Student: What chemical problem does this site on the Enterococcus PTS EIIA type-2 domain-containing protein pose?

Tutor: It mixes oily and charged side chains on one helix, with loops alongside. An antibody Fv must cover the former without stranding the latter. All structures and binding effects here are inferred by computation, not observed.

Student: The target is: MVKKEIMYQTNFQTKEELFQGVTAFLVDKGFATAEFEAALREREERFPTGLPSEPPAAIPHSDGTYAKEDVIVGILNEQPLEFYQMGTNKSTLLHPRIVFVLLVRDKVTHLDQLQRIIEKAKDHDFLVRLQDASDEGQFTSLIQEEL

The starting Fv, numbered sequentially along each chain, is: VH: EVQLVESGGGLIQPGGSLRLSCAASGLKLSDDYMSWVRQAPGKGLEWVSVIRQSGNINYADSVKGRFTISRDNSKNTLYLQMNSLRAEDTAVYYCARESDDNDSWGQGTLVTVSS VL: DIQMTQSPSSLSASVGDRVTITCQASQDMFSIFNWYQQKPGKAPKLLIYDETKLATGVPSRFSGSGSGTDFTFTISSLQPEDIATYYCQQQTISKITFGQGTRLEIK

Predicted starting complex, target first:
């Protein structure tokens, strides 16, 4: 079963700070090893994960080498971050505040979770409610119950 | 000791329907990544459909709208409903379970679509 | 629509030879790349998963390598029981694709 964690109203200035912060969060919980941060950076550089939804989102991920548990972290950052759009060879820059970080051990489960989240990101109402959540409790409920 | 046994193949006229079954033992279908793969006589492998652990389904373009994959967890059986069959659907149909480091395949069931 | 190109389509080699089969696949944000063996009259069998890793019970003479879009399958020393057709496979979020196959025969 994939665990769902949240980071509500974070104040990361760049996607690199987000990668560092989410990795520290996952390591502290015993879910990942510290090398996950570098893996996220390298993977995002080669294969950007920005989603051109409204509001925009991103789905940073890497292979399962550094995962001890299967976890998705739903993150709402205070300011927009810069992510290139998936599949565009860095031709389109997006500015998401919503980021879903995937930490999944095996590749078959990873493909399944990626497909599920990409389909969920097509739900405009869900993303608006997520971005406009009034408090951490509401944000947590949306991630835990609807993602 | 996973075993997959396909059944339901046979001779059918174009436009007809068949339902293939894949009975599984040694695994729980609800926990697995299951697919149908076909092989026309003397030809290579062609993926047909998949149902993933979360229930997400995909089809090859050549069968979309005509074929439906499903599973019955109480019978531990995977199905492929094939409608509007065409001559090019003639093949041995395998069901397969895939995981990262291992796979299991049935021995296949032959479907022949001919006038 | 990105097609996989596997080559050669057939290959004849002697016992003990090094055999190499190649496959070009699509560049995708996340995909799994595997190699399968199918002996005459049998169902396929996984040999190499995730580009380079040996499946359970597969002899070490089989190996996979490559990255991005170019992948290579190697038999370091061909054995008589390796007569088979070999397929590459790529799995993406939306589809699974097999290469056209390479029929391997012993001289």
């Amino acid at each position: 079963m994939v665990k769902k964690e949240i980071m509500y109203q974070t104040n990361f200035q760049t996607k690199e700070e987000l990668f560092q912060g989410v990795t520290a969060f996952l390591v502290d919980k015993g879910f990942a090893t510290a090398e996950f941060e570098a893996a996220l950076r390298e993977r995002e550089e080669r294969f950007p994960t920005g989603l051109p939804s409204e509001p925009p989102a991103a789905i940073p991920h890497s292979d399962g080498t550094y995962a001890k548990e299967d976890v998705i972290v739903g993150i709402l950052n205070e300011q927009p971050l810069e992510f290139y759009q998936m599949g565009t060879n860095k031709s389109t820059l997006l500015h998401p505040r919503i980021v879903f970080v995937l930490l999944v051990r095996d590749k078959v489960t990873h493909l399944d979770q990626l497909q599920r989240i990409i389909e969920k990101a097509k739900d405009h109402d869900f993303l608006v409610r997520l971005q406009d959540a009034s408090d951490e409790g509401q944000f947590t409920s949306l991630i835990q119950e609807e993602l | 000791e996973v075993q997959l046994v396909e059944s339901g193949g046979g001779l059918i006229q174009p436009g007809g329907s068949l339902r293939l079954s894949c009975a599984a033992s040694g695994l729980k279908l609800s926990d697995d990544y299951m697919s149908w793969v076909r092989q026309a006589p003397g030809k290579g492998l062609e993926w047909v459909s998949v149902i993933r652990q979360s229930g997400n389904i995909n089809y090859a373009d050549s069968v979309k709208g005509r074929f439906t994959i499903s599973r019955d967890n109480s019978k531990n059986t995977l199905y492929l409903q094939m409608n509007s069959l065409r001559a090019e659907d003639t093949a041995v149909y395998y069901c397969a379970r895939e995981s990262d480091d291992n796979d299991s395949w049935g021995q296949g069931t032959l479907v022949t679509v001919s006038s | 629509d990105i097609q996989m190109t596997q080559s050669p389509s057939s290959l004849s080699a002697s016992v003990g030879d090094r055999v190499t089969i190649t496959c070009q696949a699509s560049q995708d944000m996340f995909s799994i790349f595997n190699w399968y063996q199918q002996k005459p009259g049998k169902a396929p069998k996984l040999l190499i998963y995730d580009e380079t890793k040996l499946a359970t019970g597969v002899p070490s003479r089989f190996s996979g390598s490559g990255s991005g879009t170019d992948f290579t399958f190697t038999i370091s020393s061909l054995q008589p029981e390796d007569i088979a057709t070999y397929y590459c496979q790529q799995q993406t979020i939306s589809k699974i694709t097999f290469g056209q196959g390479t029929r391997l025969e012993i001289k």

Take heavy-chain p.Tyr33Ala/p.Asp100Gln. Tyr33, in CDR-H1, packs on target Val108. Asp100, in CDR-H3, lies against target Asp106 and hydrogen-bonds to the backbone of Lys107 and Val108.

Tutor: That is a large predicted gain, and the variant becomes the parent. Gln100 keeps the Asp106 contact and Lys107 bond, while Ala33 only grazes Val108. Removing repulsion between aspartates plausibly helps, though neither change is isolated.

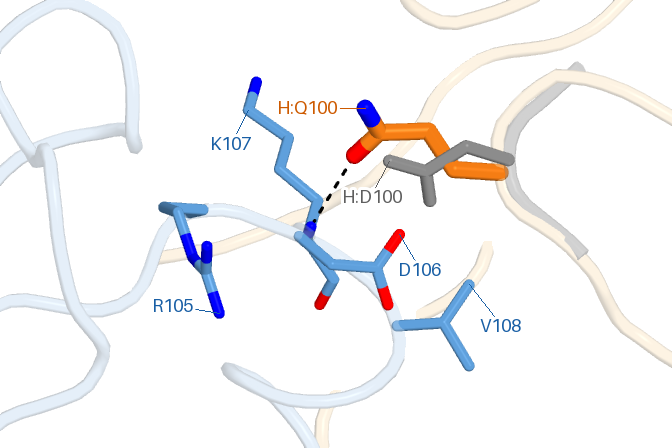
Heavy-chain p.Asp100Gln near target Asp106 and Lys107, with the old side chain gray, the new orange and target residues blue. Here and below, any dashes link polar atoms that lie close in one sampled model; a bond that most other predictions lack is treated as absent in the text.

Student: What about heavy-chain p.Ser99Asn with light-chain p.Phe30Leu/p.Asp50Glu? Ser99 brushes target Val108, Phe30 covers Lys107, His110, Leu111 and Leu114, and Asp50 salt-bridges Lys107.

Tutor: It is far inferior by the score. Asn99 makes no steady contact and Leu30 misses Lys107. Glu50 loses the salt bridge, which passes to light-chain Glu51, and heavy-chain Gln100 loses its hydrogen bond. The disturbed fit around Lys107 may be responsible.

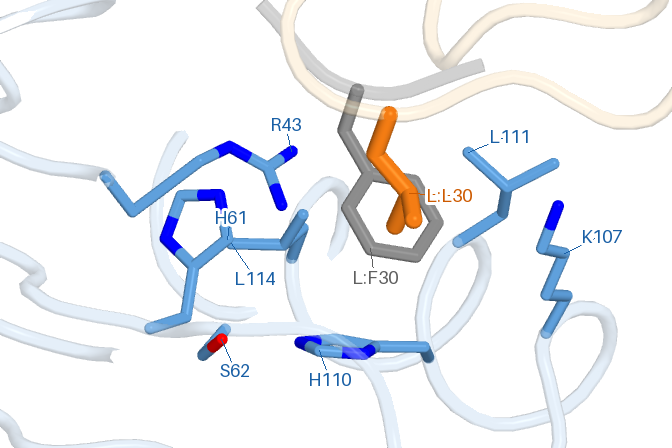
Light-chain p.Phe30Leu beside target Lys107, His110, Leu111 and Leu114.

Student: And heavy-chain p.Arg52Phe with light-chain p.Phe30Ile/p.Thr92Pro? Arg52, in CDR-H2, contacts target Leu111 and Asp112 and bonds to Gln115. Phe30 covers the helix, and Thr92 skims Leu111.

Tutor: These are expected to reduce affinity sharply. The pose shifts: Phe52 adds Val108, but Pro92 loses contact and Ile30 leaves the helix for Arg43 and Phe47. Uncovering that patch is a likely cost.

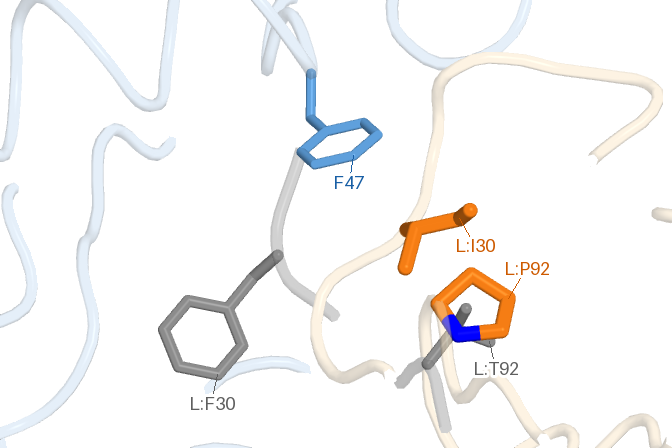
Light-chain p.Phe30Ile/p.Thr92Pro with target Phe47, the old binder overlaid on the new pose.

Student: Consider heavy-chain p.Arg52Lys/p.Gln53Ala with light-chain p.Met29Ala. Arg52 spans target Leu111, Asp112 and Gln115, and Gln53 bonds to Thr109 and touches Asp112. Met29 rests on Phe47 and Met86, its backbone bonding to Arg43.

Tutor: A predicted loss. Lys52 gives up Leu111, Ala53 retains just a faint Asp112 contact, and Ala29 misses Met86. Shorter side chains probably sacrifice more than new bonds from heavy-chain Asn56 to Asp112 recover.

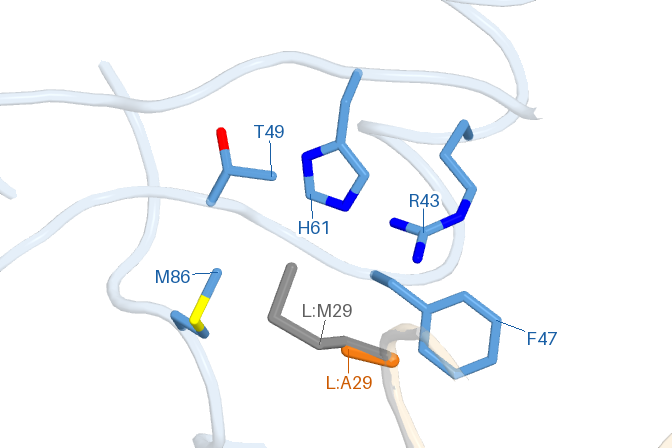
Light-chain p.Met29Ala near target Arg43, Phe47 and Met86.

Student: How about heavy-chain p.Arg52Tyr/p.Asn56Ile with light-chain p.Met29Glu? Arg52 and Met29 have those same partners, and Asn56 leans on target Gln115.

Tutor: This variant is superior by the score and becomes the parent. Tyr52 lies on Val108 and Asp112, and Ile56 on Gln115 and Arg116. Glu29 keeps methionine's contacts and adds a hydrogen bond to the Gly87 backbone. Broader nonpolar packing and that bond could both contribute.

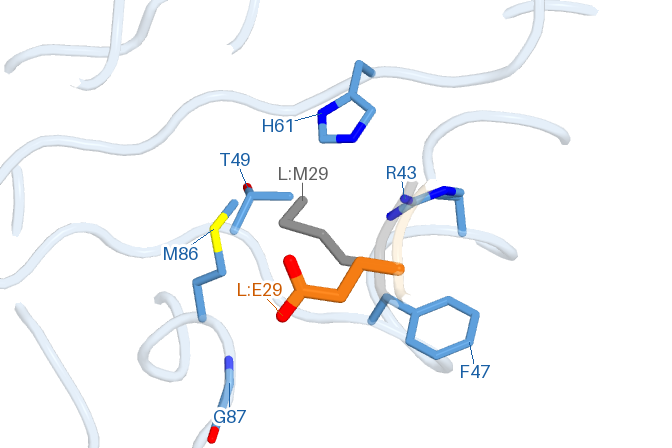
Light-chain p.Met29Glu among target Arg43, Phe47, Met86 and Gly87.

Student: What of heavy-chain p.Tyr52Asn/p.Ser54Pro? Tyr52 sits on target Val108 and Asp112, and Ser54 bonds to Asp112 through both backbone and side chain.

Tutor: The predicted loss is large, and no reliable pose emerges, so the new contacts are unknown. Chemistry suggests a reason: proline has neither serine's hydroxyl nor its backbone NH, and asparagine lacks the ring.

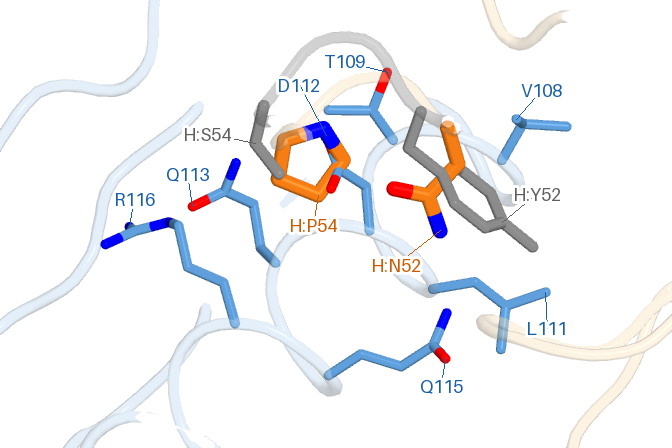
Heavy-chain p.Tyr52Asn/p.Ser54Pro near target Val108 and Asp112, the variant overlaid on the parent's pose.

Student: Take light-chain p.Asp28Asn/p.Ser31Leu, in CDR-L1. Asp28 only grazes target Phe47, and Ser31 grazes Lys107.

Tutor: It comes out far inferior by the score. Asn28 packs against Phe47 and Leu31 stays marginal. Between them, Glu29 loses its Arg43 and Gly87 bonds, and Phe30 loses Lys107. The original residues may help position the loop.

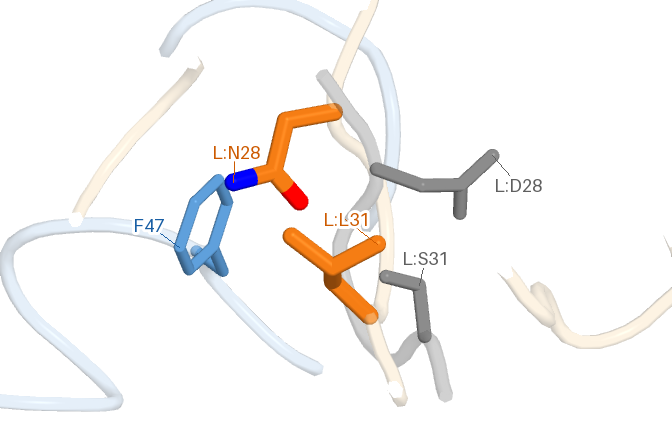
Light-chain p.Asp28Asn/p.Ser31Leu with target Phe47.

Student: And heavy-chain p.Asp32Asn/p.Glu98Leu with light-chain p.Gln91Leu? Asp32 has no steady contact, Glu98 brushes target Val108, and Gln91, in CDR-L3, meets Leu111.

Tutor: These are expected to enhance affinity, and all three pass into the new parent. Leu98 packs on Val108, Leu91 on Leu111, and heavy-chain Tyr52 also reaches Leu111. Asn32 stays clear of the target. Oily side chains presumably suit these partners better than polar ones.

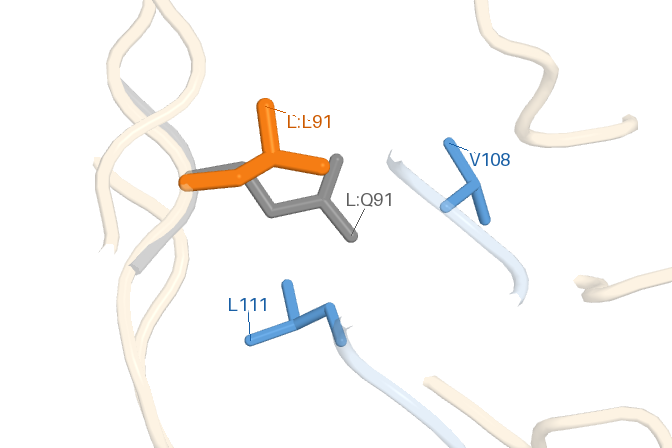
Light-chain p.Gln91Leu beside target Val108 and Leu111.

Student: What about heavy-chain p.Ser54Thr with light-chain p.Gln27Phe/p.Glu29Ala? Ser54 holds target Asp112, Gln27 touches Phe47, and Glu29 engages Arg43, Phe47, Met86 and Gly87.

Tutor: They bring a large predicted loss. Thr54 still bonds to Asp112, but not through its backbone, while Phe27 and Ala29 lose steady contact. Alanine at 29 keeps some contact in the earlier variant, so this detachment probably reflects the combination.

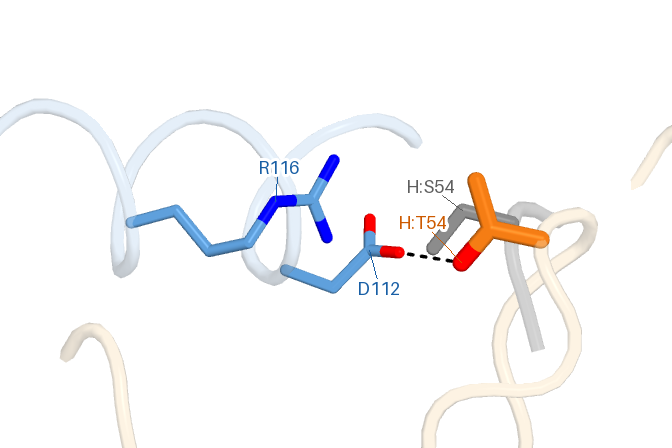
Heavy-chain p.Ser54Thr near target Asp112 and Arg116, the old binder overlaid on the new pose.

Student: Consider heavy-chain p.Ala33Ser/p.Gln53Thr. Ala33 skims target Val108, and Gln53 now only skims Thr109 and Asp112.

Tutor: Affinity is expected to fall steeply. Ser33 bonds to the Thr109 backbone, Thr53 loses contact, and the pose moves. Heavy-chain Tyr52 leaves Val108, and Ser54 loses its backbone bond to Asp112. New hydrogen bonds apparently fail to repay that displacement.

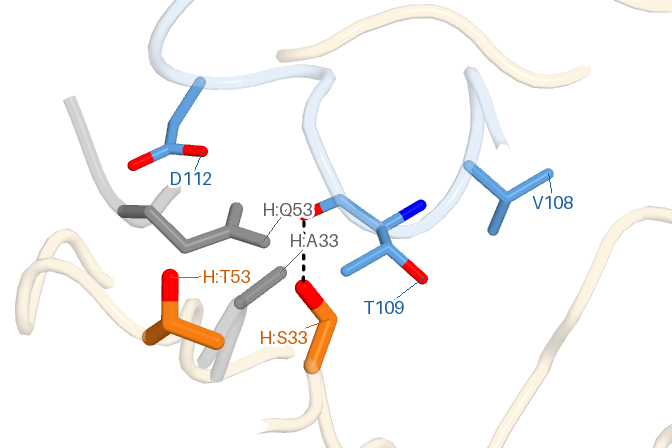
Heavy-chain p.Ala33Ser/p.Gln53Thr near target Val108, Thr109 and Asp112.

Student: How about heavy-chain p.Asn58Leu with light-chain p.Leu91Phe/p.Ser94Asn? Asn58 and the Ser94 backbone bond to target Gln115, while Leu91 rests on Leu111.

Tutor: By the score, it is far inferior. Phe91 adds Val108, but neither Leu58 nor Asn94 bonds to Gln115. The backbone of light-chain Ile93 does instead, perhaps too little support for that polar amide.

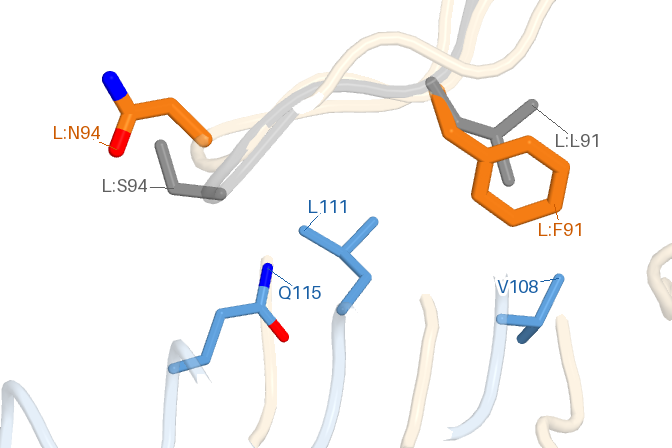
Light-chain p.Leu91Phe/p.Ser94Asn near target Val108, Leu111 and Gln115.

Student: And heavy-chain p.Tyr52Val/p.Leu98Val? Tyr52 covers target Val108, Leu111 and Asp112, and Leu98 presses on Val108.

Tutor: The predicted loss is large. Val52 keeps only Leu111, and Val98 hardly reaches Val108. The pose shifts, bringing light-chain Asp50 near the like charge of target Asp63. Valine is oily but seemingly too short here.

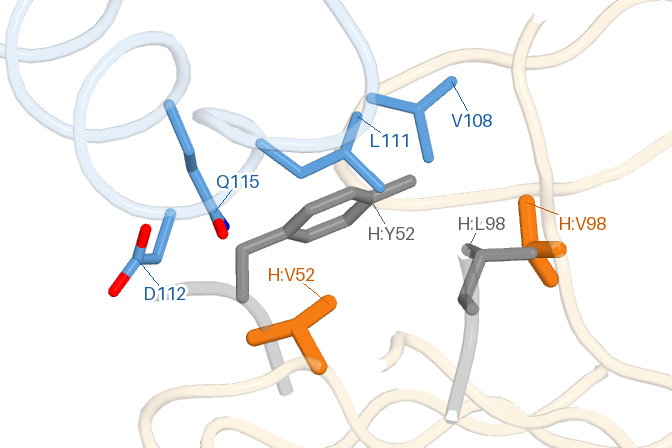
Heavy-chain p.Tyr52Val/p.Leu98Val facing target Val108, Leu111 and Asp112.

Student: What of heavy-chain p.Asn58Thr/p.Ser99Thr? Asn58 bonds to target Gln115, and Ser99 brushes Val108.

Tutor: It is inferior by the score. Thr99 remains marginal, Thr58 only grazes Gln115, and light-chain Ser94 loses its bond there too. As with leucine at 58, losing hydrogen bonds to Gln115 is a plausible cause.

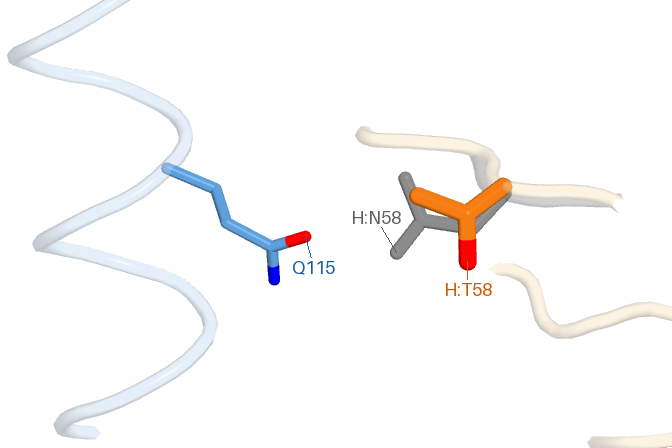
Heavy-chain p.Asn58Thr beside target Gln115.

Student: Take heavy-chain p.Tyr52Thr/p.Ile56Val with light-chain p.Phe30Ile. Tyr52 covers target Val108, Leu111 and Asp112, and Ile56 covers Gln115 and Arg116. Phe30 meets His61, His110, Leu111 and Leu114.

Tutor: These are expected to reduce affinity greatly. In a shifted pose, Thr52 scarcely touches Asp112, Val56 moves onto Asp112, and Ile30 contacts His61, Leu102 and Ile118. The smaller side chains may no longer seat the Fv on the helix.

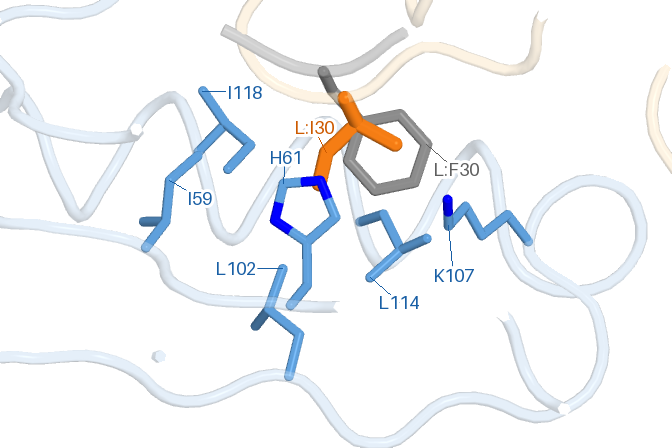
Light-chain p.Phe30Ile near target His61, Leu102 and Ile118, the old binder overlaid on the new pose.

Student: Which design is best overall?

Tutor: The parent carrying heavy-chain p.Asp32Asn/p.Tyr33Ala/p.Arg52Tyr/p.Asn56Ile/p.Glu98Leu/p.Asp100Gln and light-chain p.Met29Glu/p.Gln91Leu. It is far superior to the start by the score, with a confidently predicted interface.

Its sequence is: VH: EVQLVESGGGLIQPGGSLRLSCAASGLKLSDNAMSWVRQAPGKGLEWVSVIYQSGIINYADSVKGRFTISRDNSKNTLYLQMNSLRAEDTAVYYCARLSQDNDSWGQGTLVTVSS VL: DIQMTQSPSSLSASVGDRVTITCQASQDEFSIFNWYQQKPGKAPKLLIYDETKLATGVPSRFSGSGSGTDFTFTISSLQPEDIATYYCQQLTISKITFGQGTRLEIK

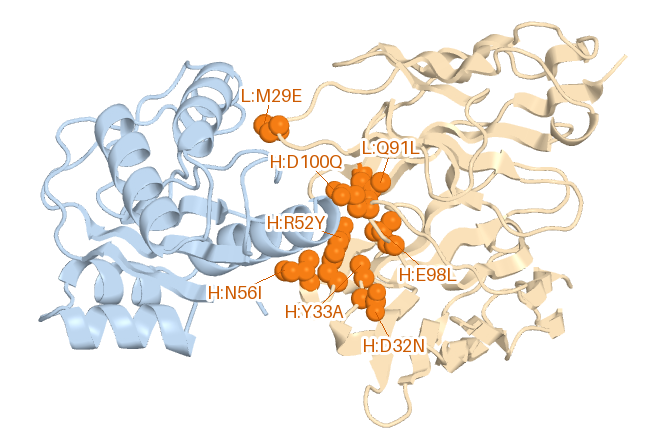
The final complex, target pale blue and binder pale orange, with side chains differing from the start as orange spheres.

Student: So what does this target want?

Tutor: The changes come in groups, so individual preferences are inferences. The predictions favor substantial hydrophobic cover for target Val108, Leu111 and Leu114, from heavy-chain Tyr52 and Leu98 and light-chain Phe30, Ile32, Leu91 and Ile93. Heavy-chain Ile56 extends the packing to Gln115 and Arg116.

They also favor precise polar partners: heavy-chain Ser54 for Asp112, heavy-chain Asn58 and the light-chain Ser94 backbone for Gln115, and light-chain Asp50 for Lys107. Neutral heavy-chain Gln100 suits Asp106, while light-chain Glu29 reaches Arg43 and Gly87.

They disfavor an acid beside Asp106, small residues at heavy-chain 52, replacing the ring at light-chain 30, and trading established hydrogen bonds or loop positioning for extra contacts.